Nanobody variants against Drosophilinae acylphosphatase

Target acylphosphatase: MAEKMSCDFEIKGQVPKDAFEMFAVAQAKTLGLRGYITQISEDTYKGVLQGEGKVIEAFQKLITTAGEYVAAIKEFVIKNMKAIQEYTYKNFEVQLKK

Starting nanobody, numbered sequentially along the chain: DVQLVESGGGLVQAGGSLRLSCAASGFTLDDGVLFWGRQAPGKGREWVSGIWVPLDNIAYASSVKGRFTISRDNAKNTLYLQMNNLKPEDTALYYCAKIDLDRDLEMYWGQGTQVTVSS

Predicted structure:
């Protein structure tokens, strides 16, 4: 039985906001991951990922190796990885409300 | 042992179509994350389309959505990219890749097949 995981993440890089967020959403949807991404500064994004641990790691790998933003991304950090009983997000979205 | 080999590239007029194939050997394409990427001259790699095989979830880059279709044939262990309504800006080396979640997220890359779209 696959263990449900949740983590926080942070991405640093000088990327075009709308295009990068759409790319991240596409990867998360492909992988069936849940959570959100939001921009916290010109070069920094944060959010939550929920899913199986290996799939969360596959998301990180896709973002850092598979797209046109590879050269622009300086870091992708995953923090606070923990097991959870139930997912608390239904899908993966850009969080627009500030 | 493990290999991804693309084929089906070539020279095509704008508005035309091509179908790319990515044949796998040494492992199967019935698991993992499969994707097509491309690299235009003087540019970085661009992700084009991917499939998460266990769920059959598919996504496309906005630049190709509605024109390109990713698919696979498990019996032939082959991933496909159908490219319709091609534009000069689609000119690139197209490659397929797999992320193998069962092998510590090892990535496997093909060598690529060249697509050149003339106006």
């Amino acid at each position: 039985m696959a263990e449900k995981m949740s983590c926080d993440f942070e991405i640093k890089g000088q990327v075009p906001k709308d295009a990068f967020e759409m790319f991240a959403v596409a990867q998360a949807k492909t992988l069936g991951l849940r959570g959100y991404i939001t921009q916290i500064s010109e070069d920094t994004y944060k959010g939550v990922l929920q899913g199986e641990g290996k799939v969360i790691e596959a998301f990180q790998k896709l973002i850092t190796t598979a797209g046109e933003y590879v050269a622009a991304i300086k870091e992708f950090v995953i923090k606070n990885m923990k097991a959870i009983q139930e997912y608390t997000y239904k899908n993966f979205e850009v969080q627009l409300k500030k | 042992d493990v290999q991804l080999v693309e084929s089906g590239g070539g020279l095509v007029q704008a508005g035309g179509s091509l179908r790319l194939s990515c044949a796998a050997s040494g492992f199967t394409l019935d698991d993992g994350v499969l994707f097509w990427g491309r690299q235009a001259p003087g540019k970085g790699r661009e992700w084009v389309s991917g499939i998460w095989v266990p769920l059959d979830n598919i996504a496309y880059a906005s630049s190709v959505k509605g024109r390109f279709t990713i698919s696979r044939d498990n019996a032939k262990n082959t991933l496909y990219l159908q490219m319709n309504n091609l534009k000069p800006e689609d000119t690139a080396l197209y490659y397929c890749a797999k992320i193998d979640l069962d092998r510590d997220l090892e990535m496997y890359w093909g060598q690529g097949t060249q697509v050149t779209v003339s106006s």

Every structure and every verdict on binding given here comes from computation, and none from experiment.

1. What happens when L105I and M107F are made together in the binder's CDR3? Leu105 rests on target Glu57 and Ala58, and its backbone hydrogen-bonds to Lys61, while binder Met107 lies against target Lys61 and Thr65. Predicted binding is greatly reduced, and the starting design remains the running best. The model cannot place this variant reliably. Earlier branching at 105 or a rigid ring at 107 may fit the target helix poorly, but neither mutation is tested alone.

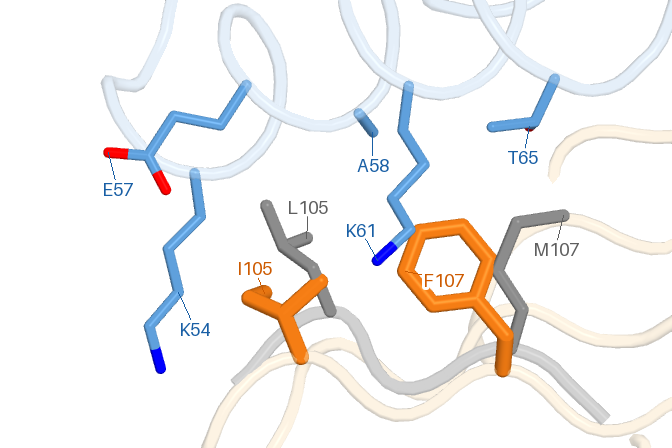
L105I and M107F overlaid on the starting pose, with old side chains gray, new ones orange, and target Lys54, Glu57, Ala58, Lys61 and Thr65 blue. Here and below, any dashes link polar atoms that lie close in one sampled model; only those that persist from model to model count as bonds in the text.

2. How does G50R fare? Gly50, in CDR2, only grazes target Thr30. By the model, the variant is far less likely to bind, and it is dropped. No dependable bound structure emerges. Glycine has no side chain, so there may be too little room here for a long, charged arginine.

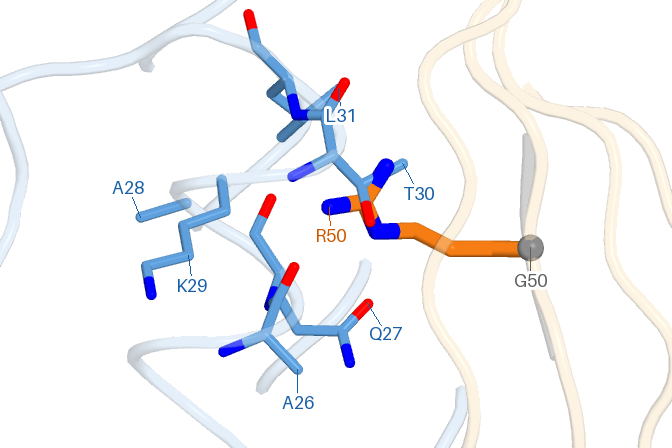
G50R overlaid on the starting pose, beside target residues Ala26 through Leu31.

3. What does W52V do in CDR2? Binder Trp52 spans target Thr30, Leu31 and Val55. The mutation is predicted to be deleterious and is not kept. Valine still meets Thr30 and Leu31 but misses Val55, while the backbone of binder Ala59 gains a hydrogen bond to target Thr30. A small branched side chain probably covers this patch less well than an aromatic ring.

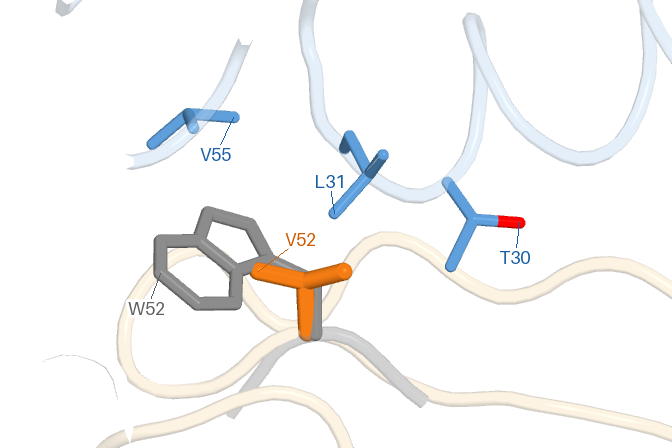
W52V with target Thr30, Leu31 and Val55.

4. How does the design respond to I51T? Ile51, also in CDR2, makes only marginal contact with target Thr30. Predicted binding is improved, and this variant becomes the running best. The smaller, more polar threonine touches Thr30 just as lightly, and binder Leu105 loses its backbone hydrogen bond to target Lys61. These contacts do not explain the gain.

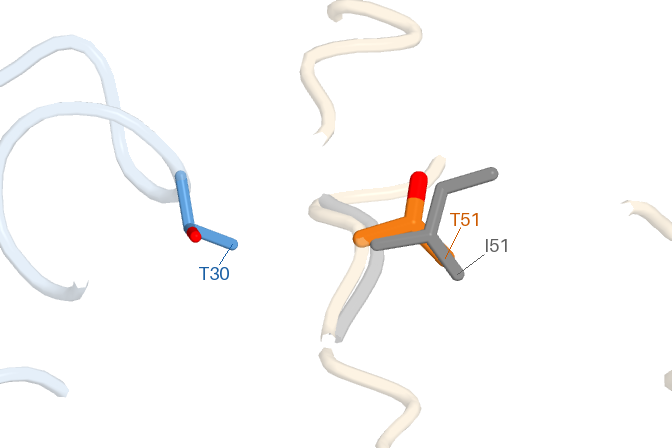
I51T beside target Thr30.

5. What comes of pairing N57S with I99L? In CDR2, Asn57 sits against target Thr30 and hydrogen-bonds to its backbone, and in CDR3, Ile99 touches target Lys61 and Leu62. The pair is predicted to be strongly deleterious, so the running best stands. The variant's placement is too uncertain for contacts to be read. Serine's shorter reach, leucine's different branching or both could be responsible.

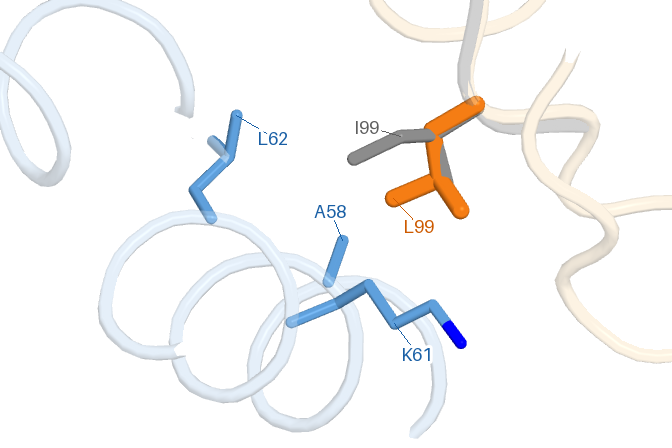
I99L overlaid on the earlier design's pose, with target Ala58, Lys61 and Leu62.

6. What is the effect of A59E in CDR2? Binder Ala59 lies against target Ala26 and Thr30. The variant is more likely to bind, by the model, and A59E joins I51T in the running best. Glutamate keeps those neighbours and reaches target Lys29, while binder Leu105 picks up target Lys54. The longer side chain probably covers more of the helix. Its negative charge may also suit Lys29, although no salt bridge is modelled.

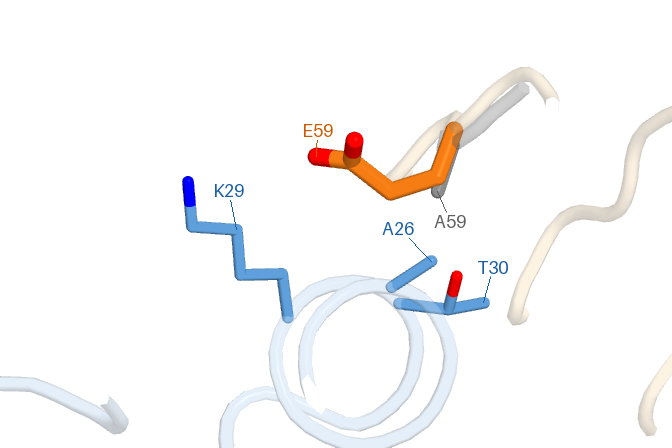
A59E with target Ala26, Lys29 and Thr30.

7. How do T51S and E59D perform together? Binder Thr51 brushes target Thr30, and binder Glu59 contacts target Ala26, Lys29 and Thr30. Predicted binding is sharply reduced, and neither mutation is kept. Ser51 still brushes Thr30, but Asp59 retains only Ala26. Hydrogen bonds from binder Arg45 to target Glu68 and from binder Asn57 to target Thr30 disappear, as does binder Trp47's contact with target Ala66. Binder Val33 and Trp52 regain target Leu31 and Val55, respectively. Shortening both CDR2 side chains seems to shift the wider interface.

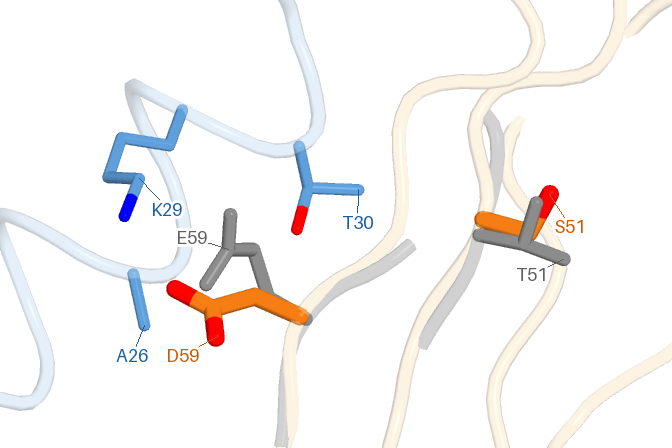
T51S and E59D with target Ala26, Lys29 and Thr30.

8. What does E59D do alone? Binder Glu59 again starts against target Ala26, Lys29 and Thr30. This mutation is predicted to be deleterious, and glutamate stays. Aspartate touches only Ala26, and binder Leu105 parts from target Lys54. Since the charge is the same, the missing methylene and its reach are the likely cause. The larger drop in the previous variant suggests that T51S adds a cost in that pairing.

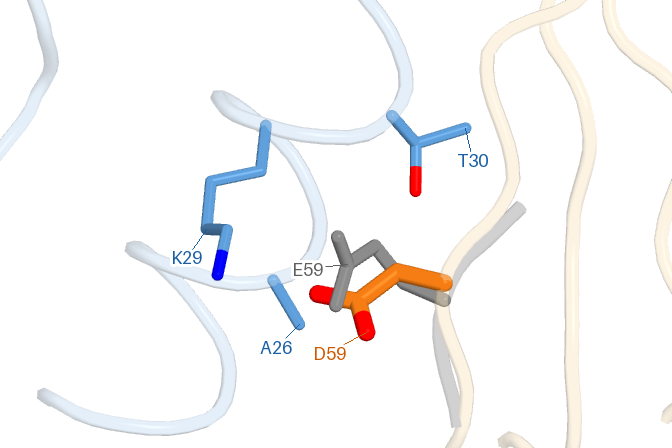
E59D with target Ala26, Lys29 and Thr30.

9. What follows from combining W52Y with I99M? In the running best, binder Trp52 covers target Thr30 and Leu31, and binder Ile99 meets target Lys61 and Leu62. The combination is predicted to be beneficial, and both mutations are carried forward. Tyr52 keeps the same partners, while Met99 keeps its own and adds target Ala58. Flexible, unbranched methionine may settle along the helix more easily, but the gain cannot be assigned to either mutation separately.

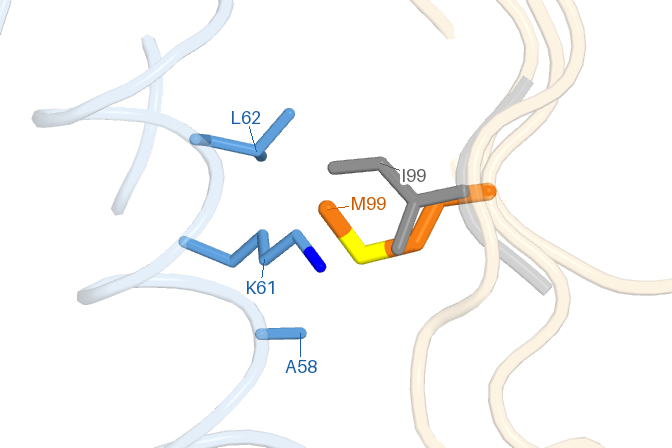
I99M with target Ala58, Lys61 and Leu62.

10. How does F35Y in CDR1 compare? Binder Phe35 presses on target Leu62 and Ala66. Predicted binding is essentially unchanged, and the running best keeps phenylalanine. Tyrosine contacts the same residues, which suggests that the ring does the work on this nonpolar patch and the hydroxyl adds little.

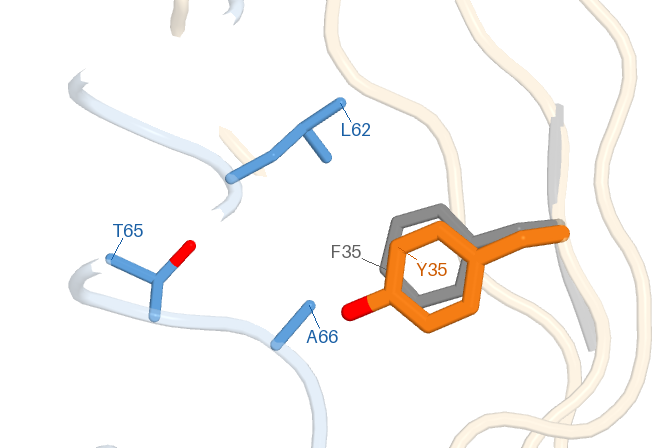
F35Y with target Leu62, Thr65 and Ala66.

11. What happens with Y52F? Binder Tyr52 lies over target Thr30 and Leu31. The mutation is predicted to be neutral, so tyrosine stays. Phenylalanine holds those contacts and also touches target Val55. The hydroxyl appears dispensable and, taken with W52V, the result suggests that an aromatic ring matters more here than reaching Val55.

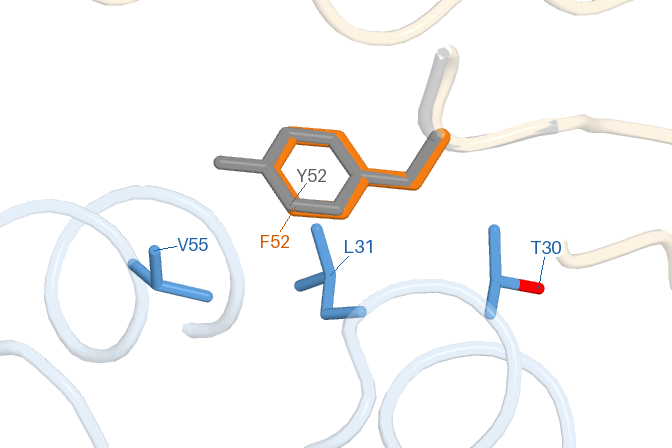
Y52F with target Thr30, Leu31 and Val55.

12. What does T51I, a return to the starting residue, do now? Binder Thr51 is only just in contact with target Thr30. By the model, the variant is about as likely to bind as the running best, which keeps threonine. Isoleucine is equally peripheral. The earlier advantage of threonine may therefore depend on the surrounding sequence, for reasons the contacts do not reveal.

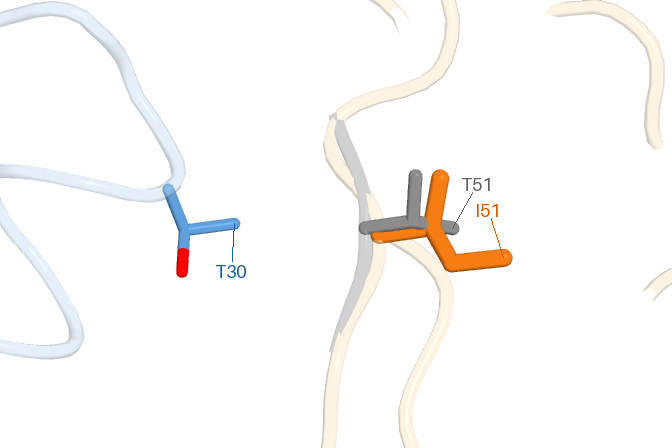
T51I beside target Thr30.

13. How does N57S fare by itself? Binder Asn57 now hydrogen-bonds to the backbone of target Lys29 and Thr30 and rests on Thr30. Predicted binding stays about the same, and asparagine is retained. Serine gives up the bond to Lys29 but preserves the bond and packing at Thr30, which apparently suffice. This points to I99L, or the pairing, as the problem in variant 5, although the background has since changed.

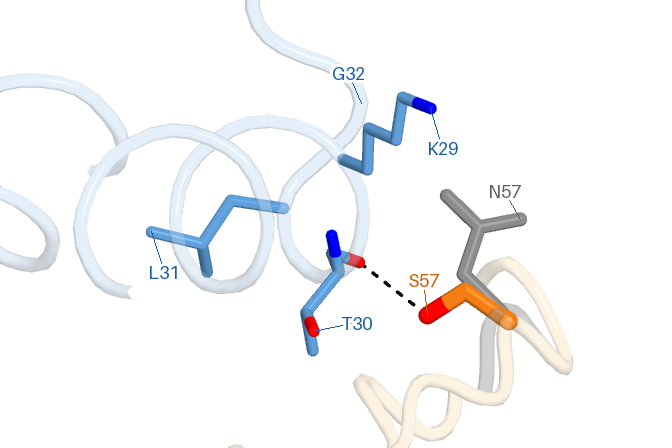
N57S with target Lys29, Thr30, Leu31 and Gly32.

14. What is the result of E59N with L105K? Binder Glu59 touches target Ala26, Lys29 and Thr30. Binder Leu105 runs along target Lys54, Glu57, Ala58 and Lys61, with its backbone hydrogen-bonded to Lys61. The model finds this variant less likely to bind, and it is set aside. Asn59 reaches only Ala26. Lys105 keeps leucine's neighbours and forms a salt bridge with Glu57, but loses the backbone bond. Asparagine may be too short, as aspartate seems to be, though either mutation could contribute.

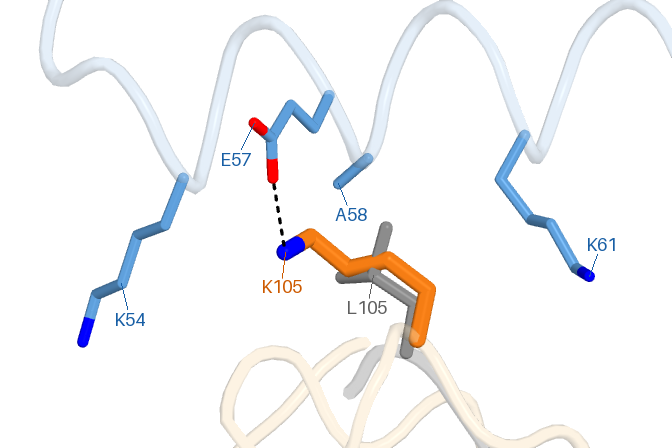
L105K with target Lys54, Glu57, Ala58 and Lys61.

15. How does the design respond to E59W? The binder's glutamate lies along target Ala26, Lys29 and Thr30. The mutation is predicted to be highly deleterious, leaving the running best as it is. Tryptophan contacts target Phe23 and Ala26, leaving Lys29 and Thr30. Binder Trp47 loses target Ala26, while gaining Gly67 and a hydrogen bond to the backbone of Ala66. Binder Val33 separates from target Leu62, and the backbone bond between binder Arg45 and target Glu68 breaks. The bulky ring probably crowds Trp47 and disturbs the fit around it.

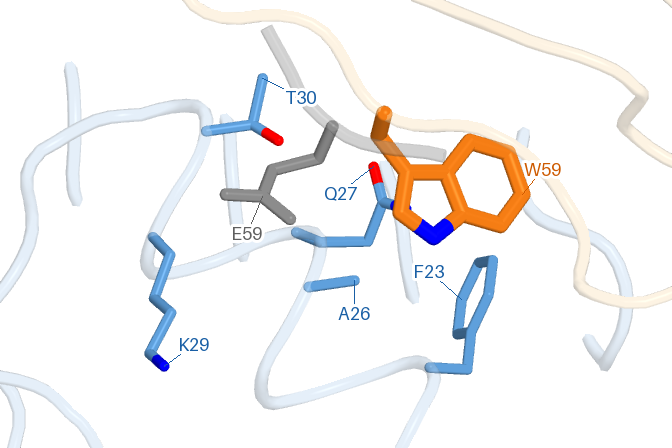
E59W with target Phe23, Ala26, Gln27, Lys29 and Thr30.

16. What does M99D do in CDR3? Binder Met99 sits among target Ala58, Lys61 and Leu62. Predicted binding is reduced, so methionine stays. Aspartate forms a salt bridge with Lys61 but loses Ala58 and Leu62, and binder Leu105 no longer packs against target Glu57, Ala58 or Lys61. The charge pair probably cannot make up for the lost nonpolar packing.

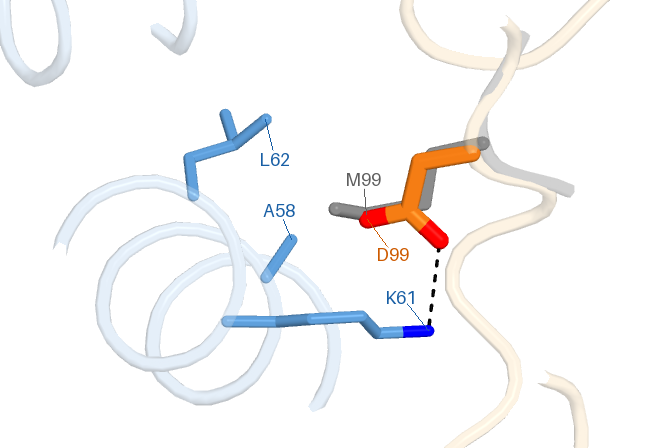
M99D with target Ala58, Lys61 and Leu62.

The best design overall is variant 9, which carries I51T, W52Y, A59E and I99M. By the model, it is far more likely to bind than the starting design, and its interface is predicted with confidence.

Its sequence: DVQLVESGGGLVQAGGSLRLSCAASGFTLDDGVLFWGRQAPGKGREWVSGTYVPLDNIEYASSVKGRFTISRDNAKNTLYLQMNNLKPEDTALYYCAKMDLDRDLEMYWGQGTQVTVSS

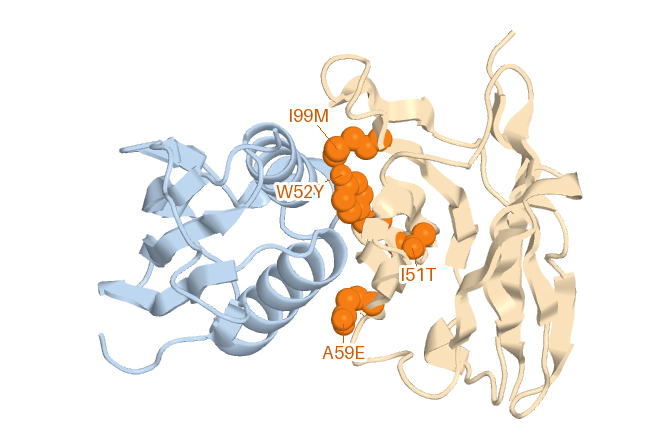
The whole final complex, with the target pale blue, the binder pale orange and the side chains that differ from the start as orange spheres.

Against this target, the predictions favor a binder that packs closely along the helical stretches from Phe23 to Leu31 and from Lys54 to Ala66. On the first stretch, they favor an aromatic ring at binder position 52, where tyrosine and phenylalanine do about equally well, and glutamate at 59, long enough to lie along target Ala26, Lys29 and Thr30. Binder position 57 accepts asparagine or serine, either of which hydrogen-bonds to the target backbone. Position 51 takes threonine or isoleucine in the final background.

On the second stretch, the favored binder side chains are mostly nonpolar. Met99 lies against target Ala58, Lys61 and Leu62, with binder Leu101, Leu105 and Met107 along the same helix, and phenylalanine or tyrosine at binder position 35 covers target Leu62 and Ala66. The modelled interface also includes binder Val33 on target Leu62, framework Trp47 on target Phe23, Ala26 and Gln27, and a backbone hydrogen bond from framework Arg45 to target Glu68. These last binder positions, like Leu101, are never varied, so their preferences are untested.

The predictions disfavor arginine at binder position 50, valine at 52, aspartate or tryptophan at 59, and aspartate at 99. They also disfavor the pairs L105I with M107F, N57S with I99L, T51S with E59D, and E59N with L105K. Both variants that gain a salt bridge also lose packing and are predicted to bind less well, so side-chain length and shape appear to count for more on this surface than pairing with its charges.